A binder for this site on a Helicobacter pylori glycoside hydrolase family protein faced a mixed surface, with greasy helical side chains lying beside charged and polar groups. Covering hydrocarbon is generally favorable, but covering a polar group takes away its water, a cost that a new partner must repay.

Target sequence: MLCLSRLILAASFLIVDSEGFSPSIYTDYTDKTGHPTIGYGYNLSVYSYESKRITKPQAYGLLTDILKENHKALLSYGWYKNLDAMRRMVILDLSYNLGLSGLFKFKQFIKGYRG

Starting minibinder: DSPESLAAFGHNLLEAGLASSDPDDPISRRVMRKAIKVLIAVFRYQRRVLVRRGETEEERERARRVKNEAVREVKRRRREFLGPDAEEDDEDDE

All structures and outcomes here came from computational prediction, and none was confirmed by experiment. Each trial made a substitution in the baseline, meaning the best binder so far.

Trial 1 made p.Arg30Tyr in binder helix 2, where arginine lay against target His35 and formed a salt bridge with target Asp31. The substitution was predicted to be a strongly affinity-reducing change and was dropped. Tyrosine touched target Thr30, Asp31, His35 and Leu98 and hydrogen-bonded to Asn43, while binder Phe9 and Val38 lost some packing. The bulky ring may have disturbed the fit, though the contacts gave no clear explanation.

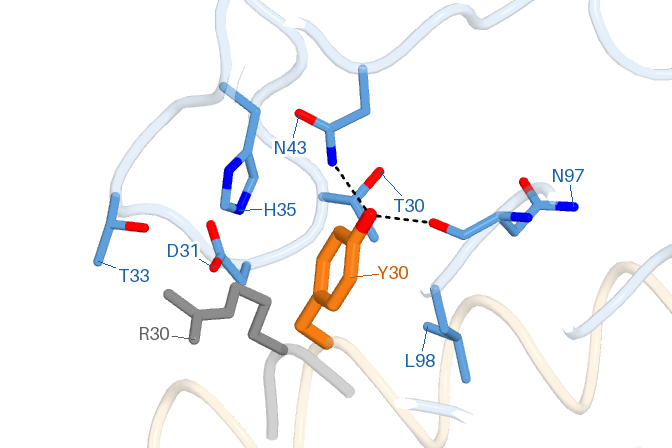
The p.Arg30Tyr substitution, old side chain gray and new orange, with target residues including Asp31, His35 and Asn43 in blue. Throughout, dashed lines are the polar contacts of just the one model drawn; a bond that most other predictions lack is treated as absent in the text.

Trial 2 made p.Val31Lys, replacing a helix 2 valine that rested on target Leu98. In the model, this appeared to leave the binder better at binding, and it became the baseline. Lysine kept that contact and also reached target Phe106. Its charge sits at the end of a long hydrocarbon stem, which probably covered surface that valine could not.

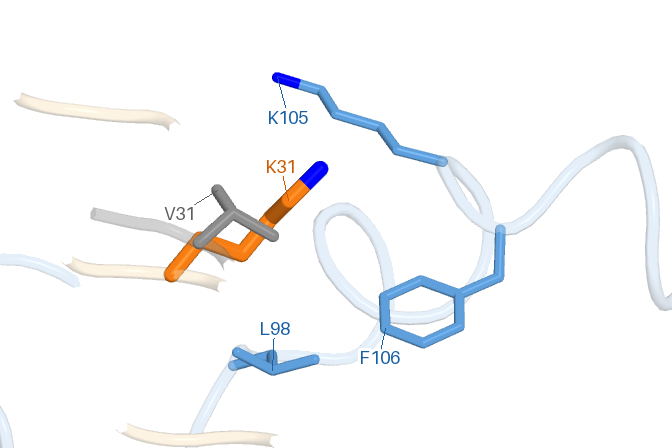
The p.Val31Lys substitution beside target Leu98, Lys105 and Phe106.

Trial 3 made p.Asp1Asn at the binder's amino terminus, where aspartate paired with target Arg87 but sat near the like charge of target Asp84. Introducing it left predicted affinity essentially unchanged, and the baseline stood. Asparagine only grazed those residues, so removing an attraction and a repulsion together may have balanced out.

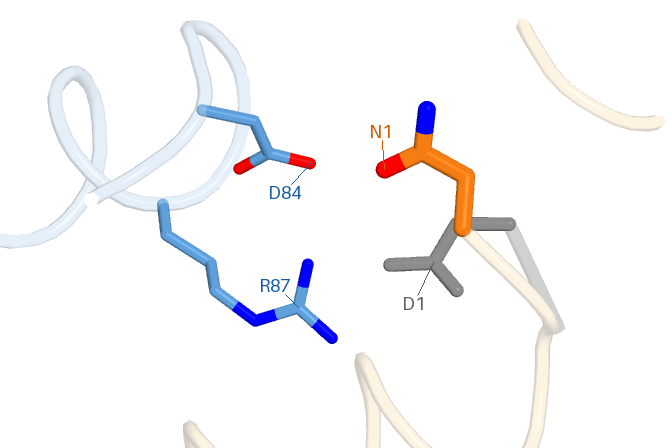
The p.Asp1Asn substitution near target Asp84 and Arg87.

Trial 4 made p.Phe9Val in binder helix 1, whose phenylalanine nestled among target Leu83, Arg87, Val90, Ile91, Phe109 and Tyr113. Predicted binding deteriorated sharply, and the variant was discarded. The model could not place it with confidence. Valine was presumably too small to fill this largely hydrophobic pocket.

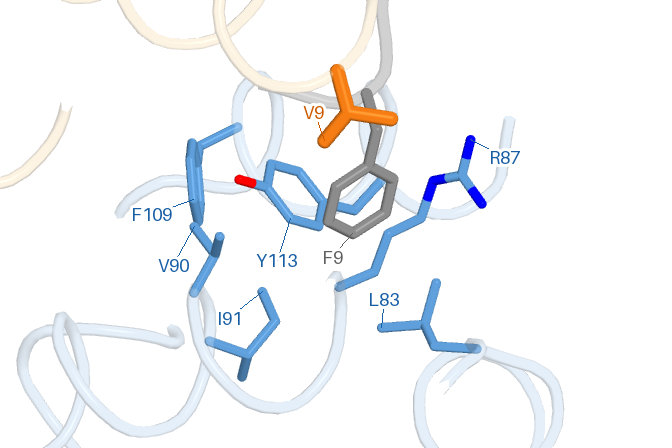
The p.Phe9Val substitution with target Leu83, Arg87, Val90, Ile91, Phe109 and Tyr113.

Trial 5 made p.Phe9Tyr, adding a hydroxyl to the ring in that same pocket. This was computed to be a strongly affinity-reducing change, so phenylalanine stayed. No reliable pose emerged, but the hydroxyl may have been crowded or buried without a hydrogen-bond partner.

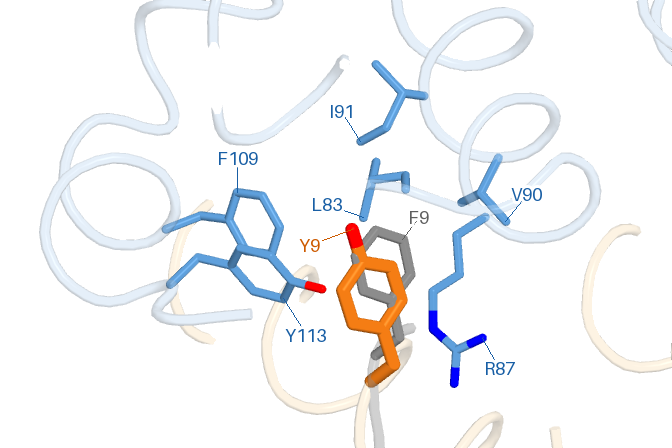
The p.Phe9Tyr variant laid onto the earlier design's pose, with target residues including Val90, Ile91 and Tyr113.

Trial 6 made p.Ala16Gly, removing a helix 1 methyl group that touched target Gln108 and Phe109. The modelled binder appeared no better or worse at binding, and alanine was retained. Glycine scarcely met the target and binder Phe9 lost some packing, while binder Ala35 gained contact with target Phe106, perhaps in compensation.

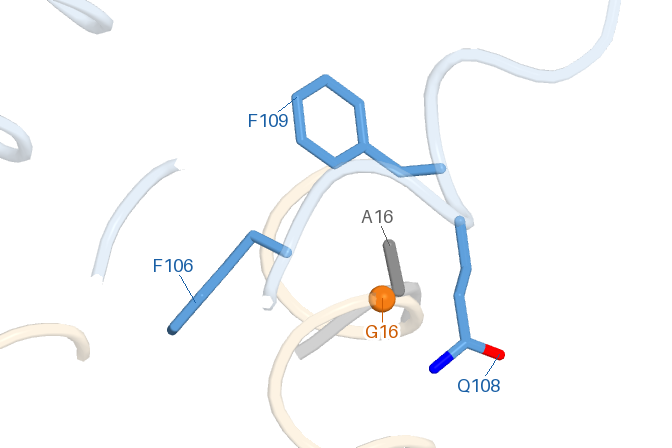
The p.Ala16Gly substitution beside target Phe106, Gln108 and Phe109.

Trial 7 made p.Leu6Ala in helix 1, where leucine lay across target Met86 and Arg87. Introducing it greatly decreased predicted affinity, and it was set aside. Alanine lost the methionine and only brushed the arginine, suggesting that leucine's reach supplied important packing.

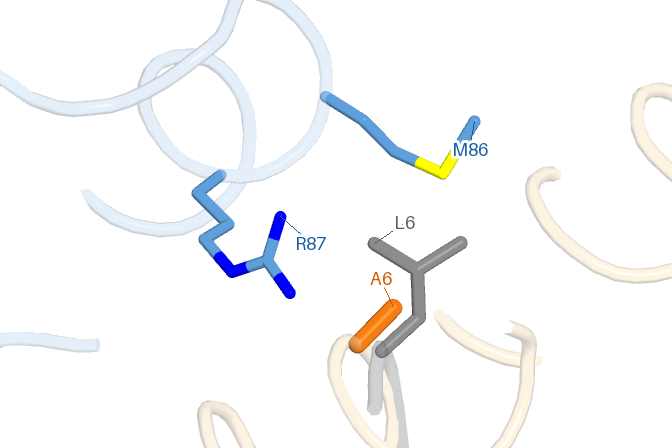
The p.Leu6Ala substitution with target Met86 and Arg87.

Trial 8 made p.Phe9Leu, exchanging the ring beside target Val90, Ile91 and their neighbors for a branched hydrocarbon. Computed binding deteriorated severely, and the baseline stood. Again the binder's placement was uncertain. Taken with valine and tyrosine, this suggested that the pocket required phenylalanine's shape as well as its hydrophobicity.

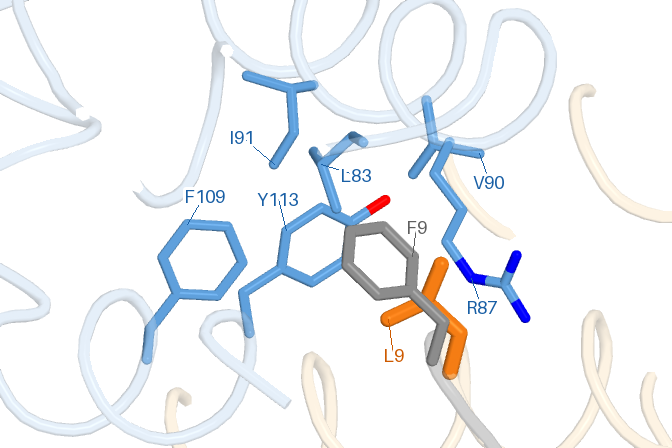
The p.Phe9Leu substitution among target residues including Leu83, Ile91 and Phe109.

Trial 9 made p.Val42Asn in helix 2, where valine touched target Leu14 and Val90. The substitution was predicted to be an affinity-enhancing change and joined p.Val31Lys in the baseline. Asparagine gave up the leucine contact, kept target Val90 and hydrogen-bonded to target Asp93. Giving that carboxylate a partner probably helped, although contacts also shifted elsewhere, including a new hydrogen bond from binder Arg30 to the backbone of target Thr33.

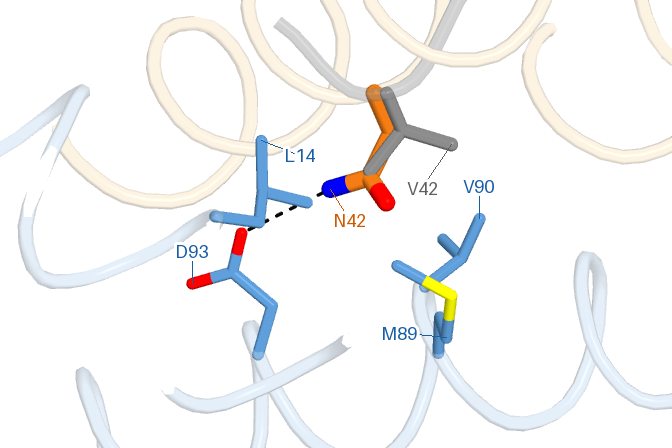
The p.Val42Asn substitution with target Leu14, Met89, Val90 and Asp93.

Trial 10 made p.Asn12Asp at a helix 1 position resting on target Phe109. In the model, the binder appeared to bind about as well as before, and asparagine stayed. Aspartate kept the same contact, so similar shape may have mattered more than charge.

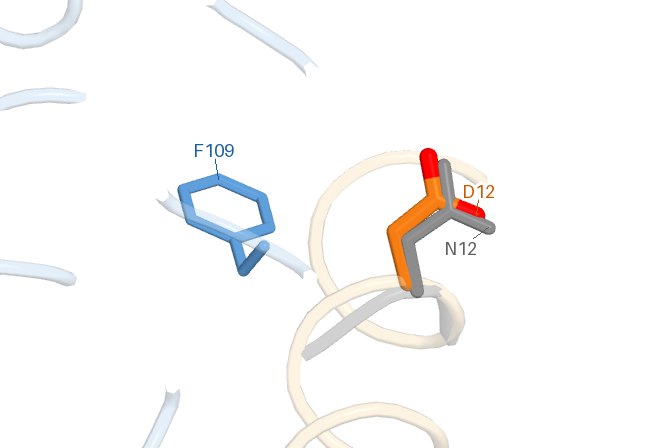
The p.Asn12Asp substitution against target Phe109.

Trial 11 made p.Arg30His, replacing an arginine that now touched target Thr33 and His35 and hydrogen-bonded to the threonine's backbone. Introducing it left predicted affinity about the same, and it was not kept. Histidine contacted target Tyr29, Thr33 and His35 and hydrogen-bonded to His35. One polar contact apparently stood in for another, and this ring may have fitted more easily than tyrosine, although the baselines differed.

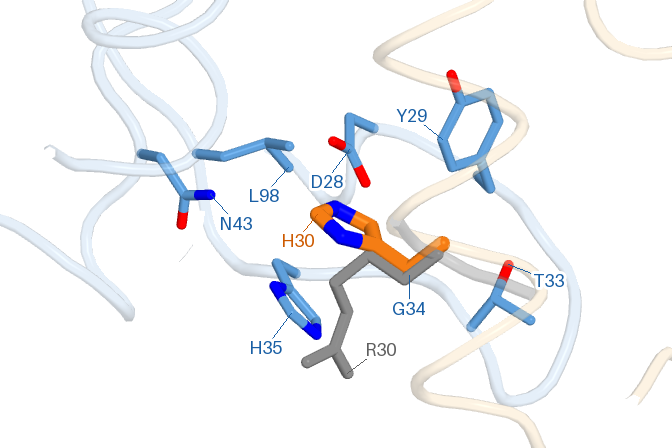
The p.Arg30His substitution near target residues including Tyr29, Thr33 and His35.

Trial 12 made p.Ala35Leu, enlarging a helix 2 side chain that met target Phe106. Modelled binding remained comparable, and the baseline held. Leucine additionally reached target Leu94, but binder Ala16 lost touch with target Gln108, possibly offsetting the gain.

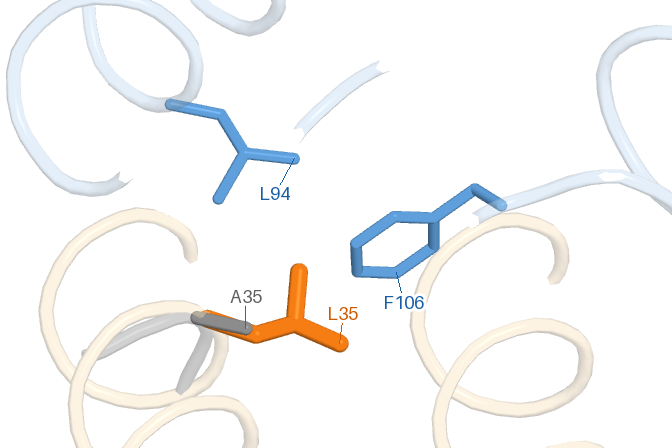
The p.Ala35Leu substitution with target Leu94 and Phe106.

Trial 13 made p.Asp1Glu at the terminus, which by then only skimmed target Asp84 and Arg87. This was computed to be an affinity-neutral change and was not adopted. Glutamate came near the like charge of target Asp84, perhaps at little cost because a chain end can move and stay hydrated.

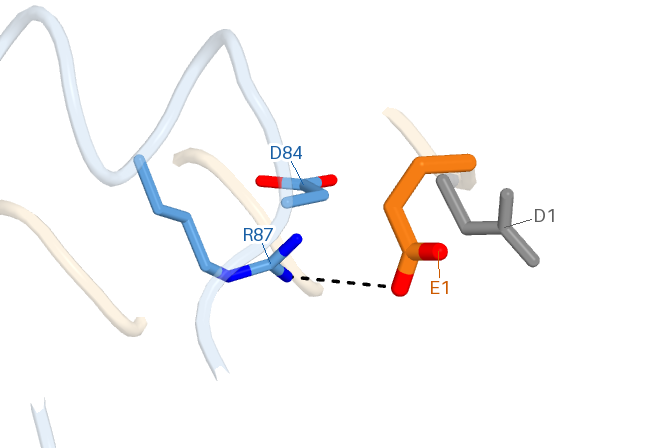
The p.Asp1Glu substitution beside target Asp84 and Arg87.

Trial 14 made p.Pro26Glu early in helix 2, where proline made glancing contact with target Lys32 and Thr33. The modelled binder appeared neither stronger nor weaker, so proline remained. Glutamate only brushed the threonine and formed no salt bridge with the lysine, suggesting a position too peripheral to matter much.

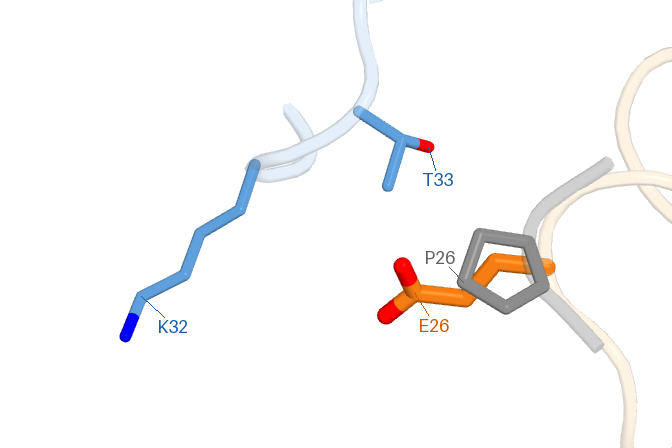
The p.Pro26Glu substitution near target Lys32 and Thr33.

Trial 15 made p.Leu6Ala on the current baseline, where leucine still covered target Met86 and Arg87. Introducing it decreased predicted affinity steeply, and leucine was kept. Alanine hardly reached the arginine, the pose shifted, and binder Arg30 lost its hydrogen bond to target Thr33. Leucine therefore seemed to help seat the whole binder.

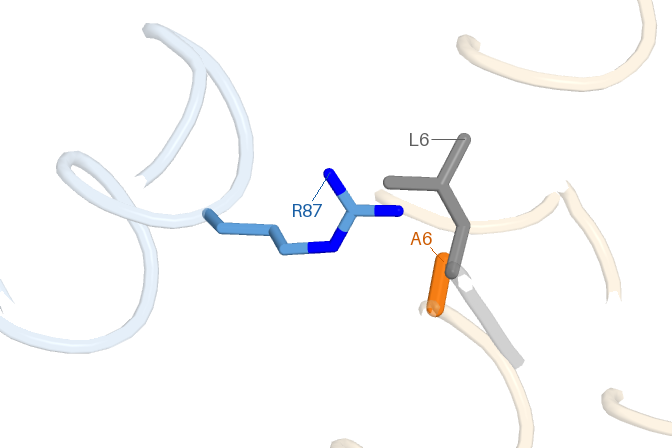
The p.Leu6Ala substitution by target Arg87, with the old binder laid onto the new pose.

Trial 16 made p.Gln46Tyr in helix 2, where glutamine leaned on target Met86. Predicted binding remained comparable, and the baseline stood. Tyrosine kept that packing and hydrogen-bonded to the methionine's backbone, while binder Leu13 traded target Leu94 for Val90 and Ile91. The contacts did not explain why the added bond brought no benefit.

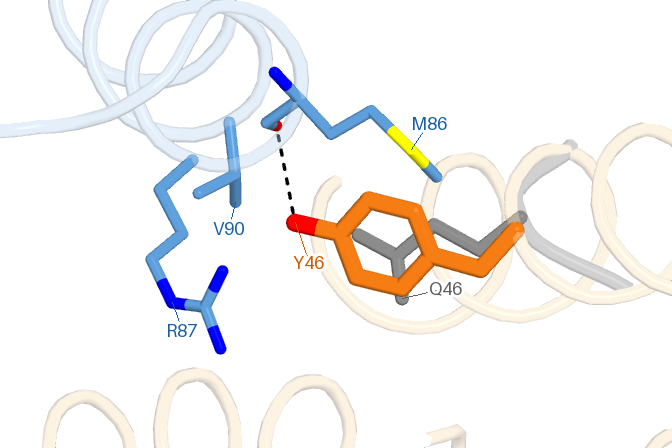
The p.Gln46Tyr substitution with target Met86, Arg87 and Val90.

The best design carried p.Val31Lys/p.Val42Asn. It was predicted to bind far better than the start, with a confidently modelled interface.

Final sequence: DSPESLAAFGHNLLEAGLASSDPDDPISRRKMRKAIKVLIANFRYQRRVLVRRGETEEERERARRVKNEAVREVKRRRREFLGPDAEEDDEDDE

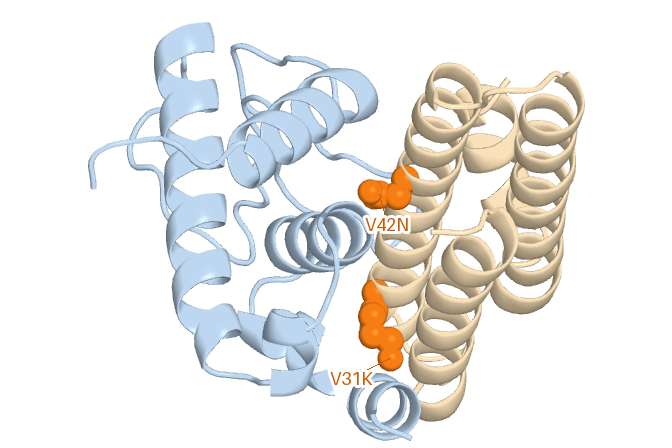
The whole final complex, target pale blue and binder pale orange, with the side chains from p.Val31Lys/p.Val42Asn as orange spheres.

The predictions favored a binder anchored through helix 1, with Phe9 in the pocket around target Val90, Ile91 and Phe109, and Leu6 across target Met86 and Arg87. On helix 2, they favored a long side chain at position 31, lysine reaching target Phe106, and a compact hydrogen-bond donor at position 42, asparagine meeting target Asp93. Binder Arg33, Lys34 and Lys37 formed modelled salt bridges with target Asp31, Asp28 and Glu19, respectively, though their importance went untested. Binder position 30 accepted arginine or histidine, and the substitutions tried at positions 1, 12, 16, 26, 35 and 46 made little difference. The changes to avoid, by these predictions, were tyrosine at binder position 30, trimming Leu6 to alanine, and replacing Phe9, even with a close chemical relative.